Reshaping a minibinder against a bacterial thioesterase

A proline, preceded in its loop by two arginines, marks the site on our target, a bacterial thioesterase. We begin with a helical minibinder of 66 residues. Every structure and binding effect here comes from computation, not measurement.

Target: MTYSQQFATRWADNDIYGHLNNTIYYAAMDTTINTWLIGEAGFNPITSDPIAYCVSSSCNWVASGAFPDTLRVELGVGRLGTSSITWKLAILRDADDTLLANGEFVHVFVDRANRRPVPIPDALRTQIAADLSS

Starting binder: SEAEIEEGRRFLRDLAEEFRDLARAGSMQAALARELFRLAVDGYKDILSKEFIDEQYAIVDEARNR

This is the structural model for those sequences.
């Protein structure tokens, strides 16, 4: 099971060579993770405790996207640890299903005030199993 | 209490293995994993033995060897 969302590109997202700047792919992935957390898992980035602290991210590009492509970002979970989650993402051109990139984000859940690692909340763990597990 | 000690030992043991795996991604991840682990240890250093804590640090630091 997976989650997906569209990510609109903008005229300014193209670099001088006419392709999406690499940073746009990271923005699309980061936004998709957080949209799922907020919209589906009930996370409030202002008030929730613990918070998800990003400790690693990576992206492998397979093909180029460009404005005015609409991206489709697919979200899944790779590793689900005690305090950490590895998110797995794929970015496609929505119009023709062309795979553009694969990515990975690692979050560690930490206490908001002191940044100490803490267990992933049980409610979130249950939601991940329901929505994102394959 | 004995329950708090055992819960703390279990949590830090699990976390040490998890952060060892994080540290294997690269040297910057290793440094970050070590610092995050230190923060977790600070919550338990008054109730867990130094010997146990040192063993967990050794697990986290294992990934820094290549």
């Amino acid at each position: 099971m997976t989650y997906s969302q569209q990510f609109a590109t903008r005229w300014a997202d193209n670099d001088i060579y006419g392709h999406l700047n690499n940073t746009i792919y990271y923005a699309a992935m980061d936004t998709t993770i957080n949209t799922w957390l907020i919209g589906e898992a009930g996370f409030n980035p202002i008030t929730s405790d613990p918070i998800a602290y990003c400790v690693s991210s990576s992206c492998n590009w397979v093909a180029s996207g460009a404005f005015p492509d609409t991206l489709r970002v697919e979200l899944g979970v790779g590793r689900l640890g005690t305090s950490s989650i590895t998110w797995k993402l794929a970015i496609l051109r929505d119009a023709d299903d062309t795979l553009l990139a694969n990515g990975e984000f690692v979050h560690v859940f930490v206490d908001r005030a002191n940044r100490r690692p803490v267990p992933i909340p049980d409610a979130l763990r249950t939601q991940i199993a329901a929505d994102l597990s394959s | 209490s004995e329950a708090e000690i055992e819960e703390g030992r279990r949590f830090l043991r699990d976390l040490a293995e998890e952060f060892r795996d994080l540290a294997r991604a690269g040297s910057m991840q290793a440094a970050l994993a070590r610092e995050l682990f230190r923060l977790a240890v600070d919550g338990y250093k008054d109730i867990l033995s130094k010997e146990f804590i040192d063993e967990q640090y050794a697990i986290v630091d294992e990934a820094r060897n290549r």

Q: Trial 1 makes the binder mutations p.Glu35Trp/p.Leu39Gln/p.Gly43Ala/p.Gln56Met. Leu39, in helix 2, lies against target Arg115 and Arg116, and Gly43 grazes the latter. What happens to affinity?

A: Predicted affinity decreases, so the start remains the running best. Binder Gln39 and Ala43 both meet Arg116, but position 39 loses its Arg115 packing and a backbone hydrogen bond to Arg116, which may explain the drop.

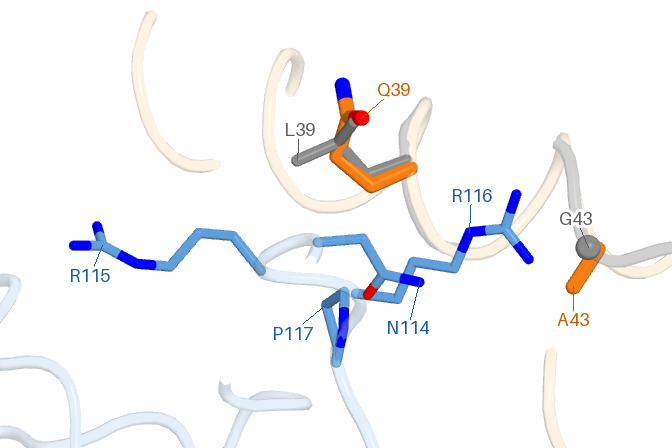
Mutations p.Leu39Gln/p.Gly43Ala, with old side chains gray, new ones orange, and target Asn114 through Pro117 blue. Only one of the repeated predictions is pictured each time, with dashes for its possible hydrogen bonds; a bond that most other predictions lack is treated as absent in the text.

Q: In helix 1, binder Asp14 brushes target Thr82, while Leu39 rests on the arginine pair. Does p.Asp14Glu/p.Leu39Met hurt binding?

A: No, predicted binding is essentially unchanged, and neither mutation is kept. Glu14 hydrogen-bonds to Thr82, and Met39 covers both arginines, suggesting that methionine can stand in for leucine.

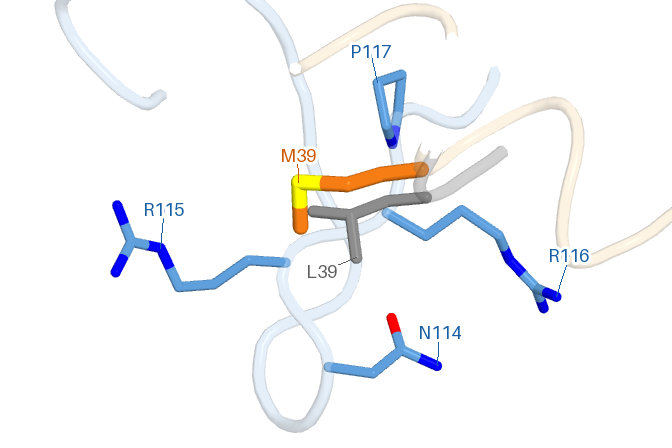
Mutation p.Leu39Met beside target Arg115 and Arg116.

Q: Binder Glu18, in helix 1, hydrogen-bonds to the backbone of target Thr82, Ser83 and Ser84, and to the Ser84 side chain. Binder Asp42 skims target Arg116. Is p.Glu18Asn/p.Asp42Tyr an upgrade?

A: No, a large predicted downgrade, with no reliable placement on the target. Shorter, neutral asparagine may fail to bridge that loop, though the tyrosine could also contribute.

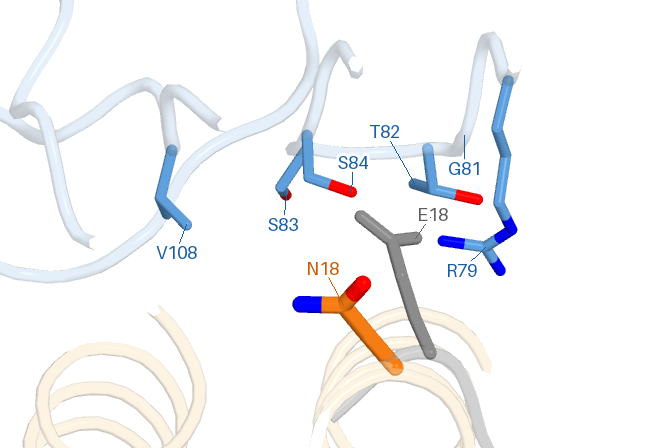
Mutation p.Glu18Asn, overlaid on the earlier pose near target Thr82 through Ser84.

Q: Trial 4 replaces the same loop-binding glutamate and peripheral aspartate. Should we expect p.Glu18Leu/p.Asp42Trp to keep, gain or lose binding?

A: It is expected to keep it, and the running best stands. Leu18 settles against target Arg79 and Val106, neighboring contacts shift, and Trp42 stays peripheral. Nonpolar packing may compensate for the lost hydrogen bonds.

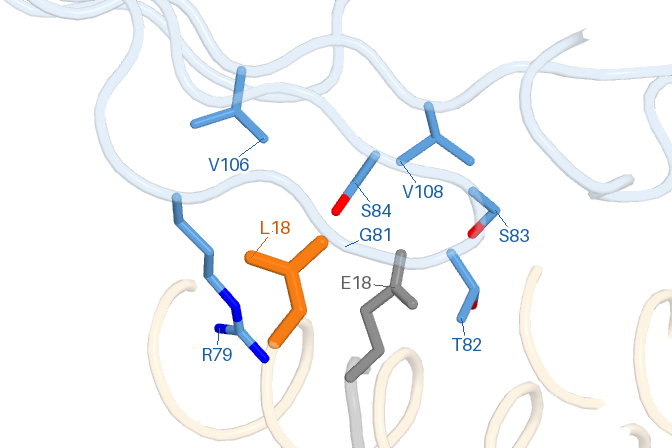
Mutation p.Glu18Leu with target Arg79, Ser84 and Val106.

Q: Binder Phe19 sits on target Val108 and Pro117, and binder Leu32 on target Val55. The binder's Gln29 and Asp42 make only glancing contact. After p.Phe19Trp/p.Gln29Leu/p.Leu32Ile/p.Asp42Trp, does the binder attach better?

A: No, it is predicted to attach far less well, and no convincing complex emerges. Trp42 was tolerated in trial 4, so suspicion falls on the others, perhaps the larger ring at 19.

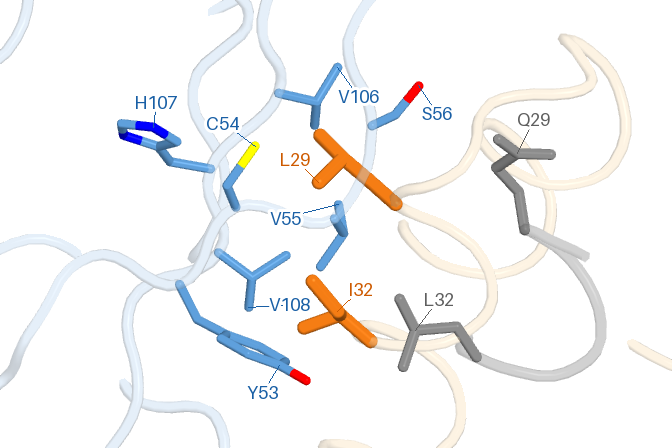
Mutations p.Gln29Leu/p.Leu32Ile, overlaid on the earlier pose near target Tyr53, Val55 and Ser56.

Q: Trial 6, p.Glu18Arg/p.Phe19Trp, changes the binder's contacts with the target's Thr82 loop, Val108 and Pro117. Is it positive, negative or null for affinity?

A: Strongly negative, by prediction, with no trustworthy pose. Arginine cannot accept hydrogen bonds as glutamate does and might repel target Arg79, but Trp19 is again a suspect.

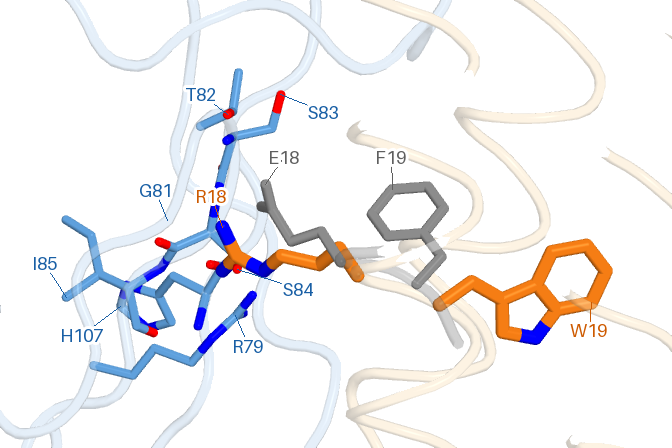
Mutations p.Glu18Arg/p.Phe19Trp, overlaid on the earlier pose near target Arg79 and Ser84.

Q: Binder Ala40 nestles against target Pro117, while binder Asp14, Leu32 and Leu39 reach target Thr82, Val55 and the arginine pair, respectively. How does p.Asp14Gln/p.Leu32Val/p.Leu39Val/p.Ala40Trp affect affinity?

A: Computed affinity falls sharply, and the binder's position becomes uncertain. Tryptophan may crowd the proline while the shorter valines leave gaps.

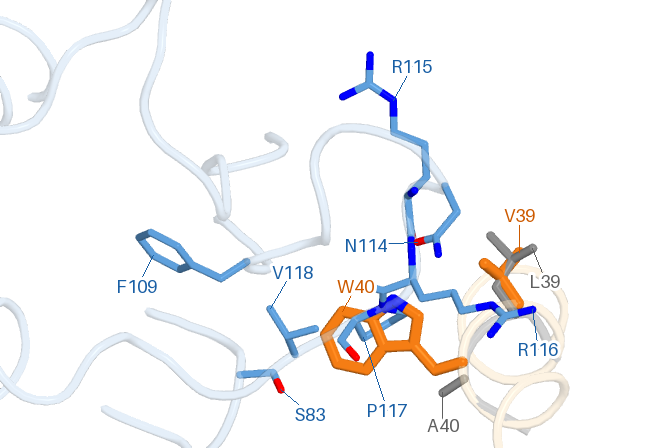
Mutations p.Leu39Val/p.Ala40Trp, overlaid on the earlier pose near target Arg115 through Pro117.

Q: Does p.Glu18Asn/p.Gln29Trp/p.Ala40Val/p.Asp42Tyr hurt binding? It alters the partners of the target's Thr82 loop and Pro117, plus two fringe positions.

A: Yes, predicted binding suffers badly, leaving no dependable pose. The mutations shared with trial 3 may suffice, so we learn little about the other two.

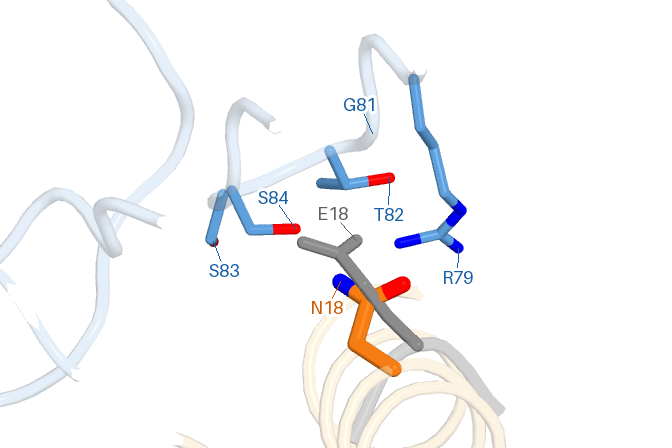
Mutation p.Glu18Asn, overlaid on the earlier pose near target Arg79 and Thr82.

Q: Binder Leu32, in helix 2, touches target Val55, whereas binder Glu55, in helix 3, has no lasting target contact. Is p.Leu32Phe/p.Glu55Arg an upgrade?

A: Yes, a predicted upgrade, and it becomes the running best. Phe32 spans target Tyr53 and Val55. Binder Met28 replaces binder Leu22 on Val55, and binder Leu36 moves from Tyr53 to target Val108. The ring may cover these nonpolar strand residues better, although Arg55, still without steady contact, could contribute indirectly.

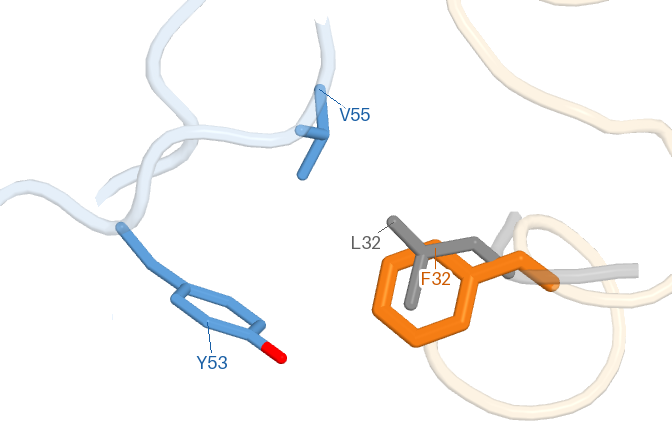
Mutation p.Leu32Phe beside target Tyr53 and Val55.

Q: Trial 10 is p.Arg9Glu/p.Ser27Ala/p.Phe32Leu/p.Leu39Met. Arg9 has no steady partner, and Ser27, in a binder loop, grazes target Val55, Ser56, Glu104 and Val106. Phe32 covers target Tyr53 and Val55, and Leu39 the arginines. Is binding kept, gained or lost?

A: A gain is predicted, and all four mutations carry forward. Ala27 makes a backbone hydrogen bond to Ser56, Met39 holds both arginines, Leu32 retains Val55, and binder Leu36 returns to Tyr53. The new bond is a plausible cause, though not isolated. Evidently this design can do without Phe32.

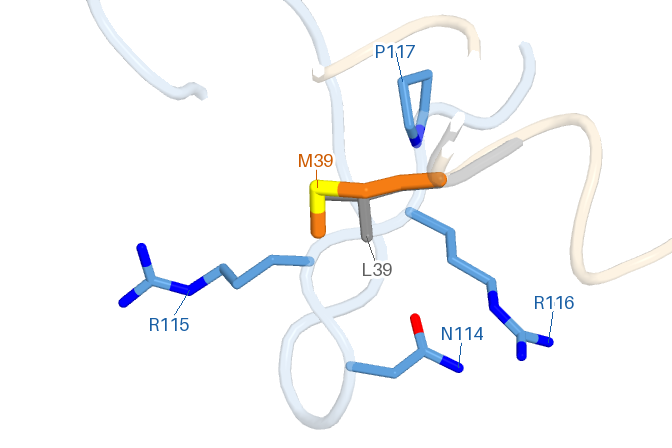
Mutation p.Leu39Met with target Asn114 through Pro117.

Q: Binder Glu18 now also forms a salt bridge with target Arg79. Binder Leu22 meets target Val106, while binder Leu36 and Ala40 share target Pro117. Does p.Glu18Val/p.Leu22Tyr/p.Leu36Val/p.Ala40Val make the binder attach better?

A: No, modelled attachment is much poorer, with no settled pose. Losing the glutamate's bonds while reshaping three nonpolar contacts probably disrupts too much.

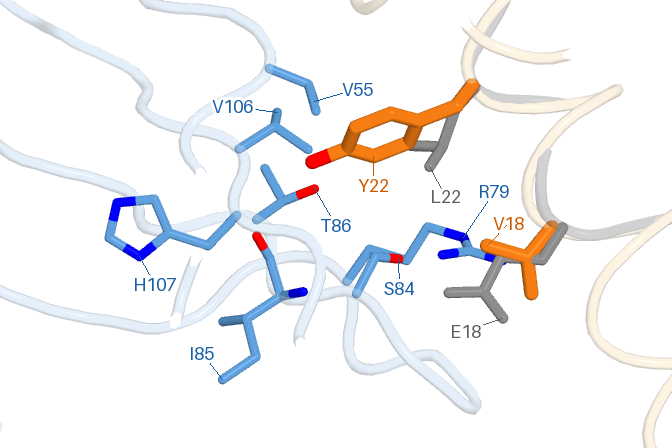
Mutations p.Glu18Val/p.Leu22Tyr, overlaid on the earlier pose near target Arg79 and Val106.

Q: Binder Glu18 and Ala27 hydrogen-bond to the target's Thr82 loop and Ser56, respectively. Would you rate p.Glu18His/p.Ala27Val positive, negative or null?

A: Strongly negative for predicted affinity, and the binder cannot be placed reliably. Histidine may mimic the carboxylate poorly, or branched valine may distort the binder's loop.

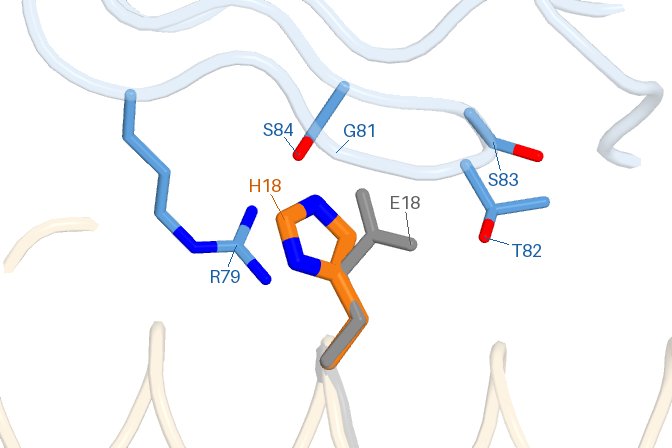
Mutation p.Glu18His, overlaid on the earlier pose near target Arg79 and Ser84.

Q: Neither binder Glu17, in helix 1, nor Ala30, in helix 2, steadily touches the target. What does p.Glu17Val/p.Ala30Pro do to affinity?

A: No discernible effect is predicted, and the running best stays. Neither newcomer engages the target. Proline is perhaps tolerated because it sits at the start of its helix.

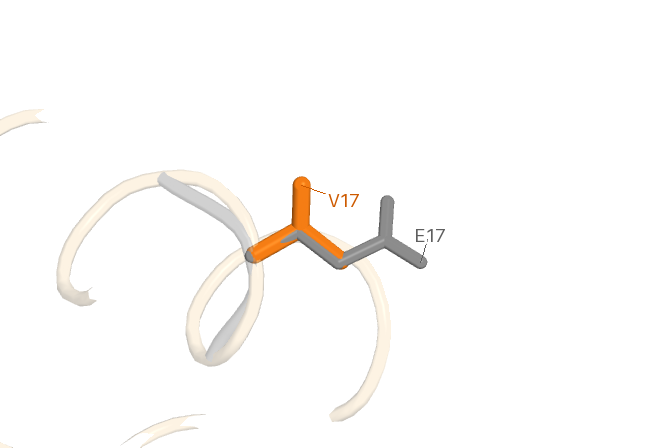
Mutation p.Glu17Val, with no target residue near enough to draw.

Q: Binder Leu15 lightly touches target Ser83 and Pro117. Does p.Leu15Phe/p.Glu18Arg/p.Leu22Tyr/p.Leu32Val, which also changes partners of target Arg79, Val106 and Val55, hurt binding?

A: Yes, severely in the prediction, which yields no credible complex. Turning a salt bridge into like charges is one possible cause, and crowding by two new rings is another.

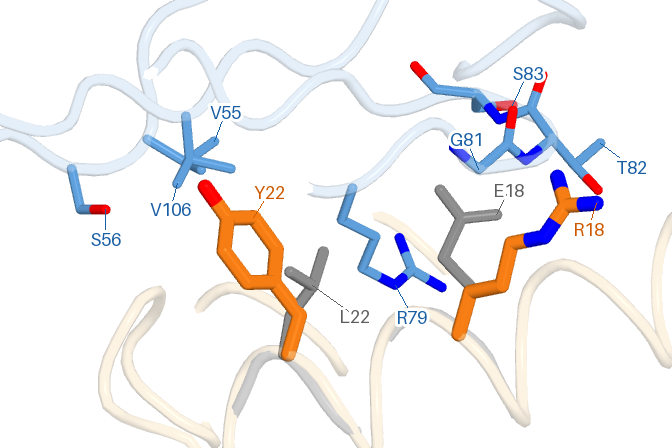
Mutations p.Glu18Arg/p.Leu22Tyr, overlaid on the earlier pose near target Val55, Arg79 and Val106.

Q: Is p.Leu15Asp/p.Ala27Ser/p.Leu32Phe/p.Ala40Ser an upgrade? In order, the old residues brush target Ser83, bond to Ser56, and lean on Val55 and Pro117.

A: No, a steep predicted downgrade. New polar contacts appear, including Asp15 with Ser83, and Phe32 regains target Tyr53. However, the Ser56 bond disappears, and binder Met28 and Leu36 lose their packing. The additions apparently cannot repay those losses.

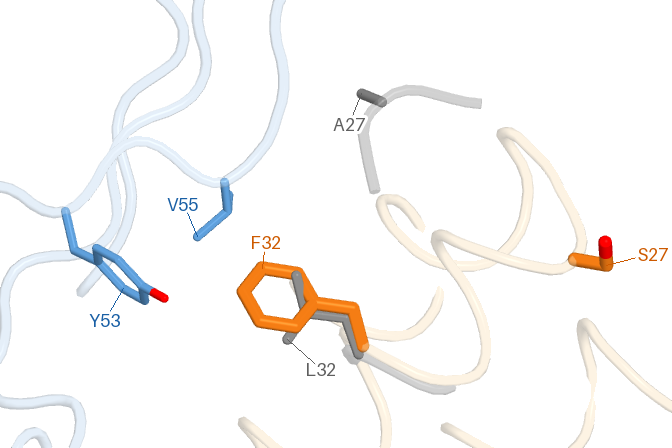
Mutations p.Ala27Ser/p.Leu32Phe near target Tyr53 and Val55, with the old binder overlaid on the new pose.

Q: Binder Met39 lies along target Arg115 and Arg116, and Ala40 against target Pro117. Should p.Met39Gln/p.Ala40Ile keep, gain or lose binding?

A: It is expected to lose a great deal. Gln39 makes a backbone hydrogen bond to Arg116 but gives up packing against both arginines, while Ile40 still meets Pro117. Polarity at 39 or bulk at 40 could be responsible.

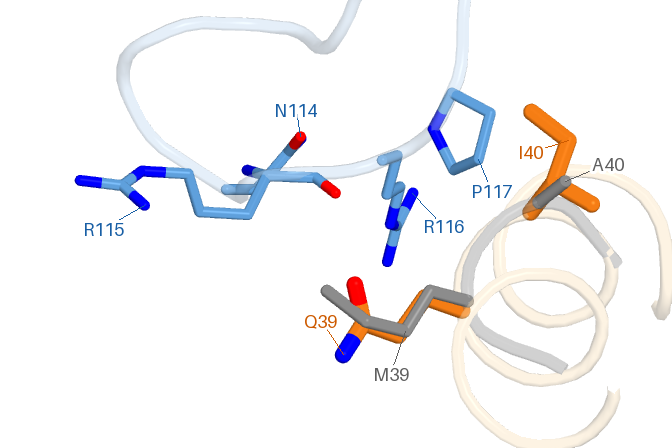
Mutations p.Met39Gln/p.Ala40Ile beside target Arg115 through Pro117.

Q: Binder Phe11 covers target Thr82, Val118 and Pro119, and binder Leu36 bridges target Tyr53 and Pro117. After p.Phe11Trp/p.Ala27Tyr/p.Leu36Lys/p.Met39Tyr, which also replaces the partners of target Ser56 and the arginine pair, is attachment better?

A: No, it is predicted to be far weaker, with the pose unresolved. Lysine brings charge to a nonpolar patch, and three larger side chains may not fit.

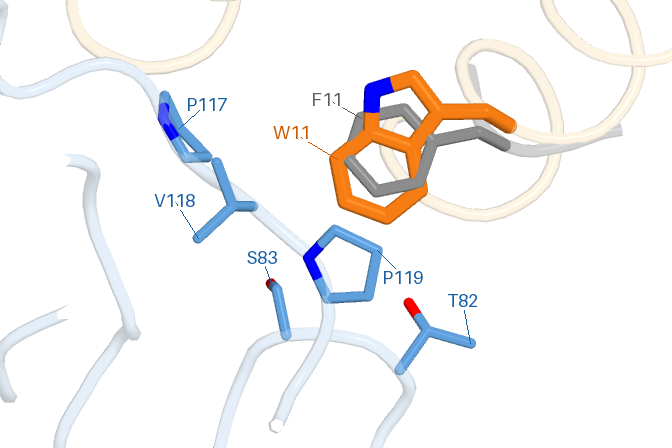
Mutation p.Phe11Trp with target Thr82, Val118 and Pro119.

Q: Binder Leu15 only skims target Ser83 and Pro117, while Met39 rests on both arginines. Is p.Leu15Trp/p.Met39Glu positive, negative or null?

A: Strongly negative for computed affinity. Trp15 contacts target Thr82 and Pro117 through Pro119 and hydrogen-bonds to Ser83, yet binder Phe11 loses target Val118. Glu39 loses target Arg115 and forms no salt bridge. The contacts do not fully explain so large a drop.

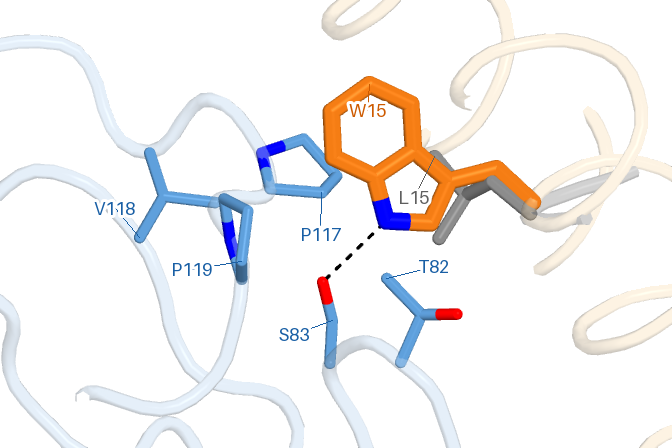
Mutation p.Leu15Trp with target Ser83 and Pro117 through Pro119.

Q: Binder Asp14 grazes target Thr82, and binder Leu32, Leu36 and Ala40 line the target's Val55, Tyr53 and Pro117. How does p.Asp14Ile/p.Leu32Tyr/p.Leu36Phe/p.Ala40Glu affect affinity?

A: Predicted affinity decreases greatly, without a believable bound arrangement. Added bulk and a charge beside the proline may keep helix 2 from seating.

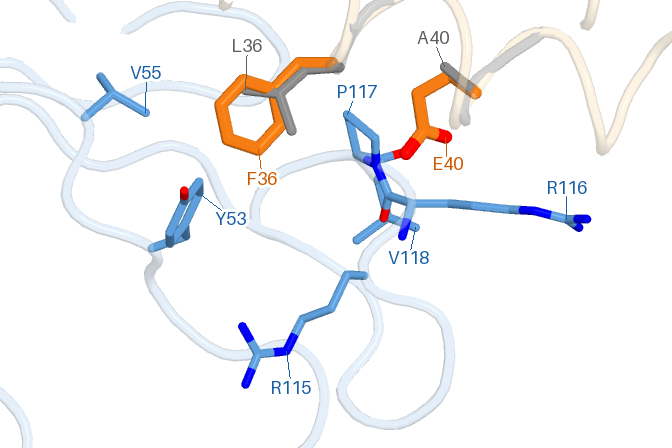
Mutations p.Leu36Phe/p.Ala40Glu, overlaid on the earlier pose near target Tyr53 and Pro117.

The overall best comes from trial 10 and differs from the start by p.Arg9Glu/p.Ser27Ala/p.Leu39Met/p.Glu55Arg. It is predicted to bind far better, with a confidently modelled interface.

Final binder: SEAEIEEGERFLRDLAEEFRDLARAGAMQAALARELFRMAVDGYKDILSKEFIDRQYAIVDEARNR

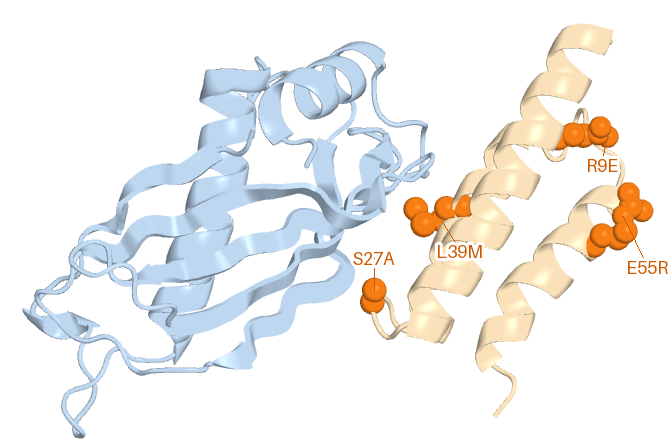
The final complex, with the target pale blue, the binder pale orange, and side chains changed from the start as orange spheres.

So what does this target want? The predictions favor a mostly nonpolar binder face: Phe11 against target Val118 and Pro119, binder Phe19, Leu36 and Ala40 around target Pro117, binder Leu22 on target Val106, and binder Met28 and Leu32 on target Val55. Phenylalanine can also serve at 32. For polar contacts, they favor binder Ala27, with its backbone bond to target Ser56, and binder Glu18, engaging target Arg79 and the Thr82 loop. Leucine is the only replacement at 18 seen in a variant that holds its ground.

At binder position 39, the predictions favor methionine or leucine along the target's two arginines over glutamine or glutamate. They discourage enlarging binder Ala40, placing tryptophan at 19, and trading nonpolar packing for extra polar bonds, though each caution rests on mutations made in combination.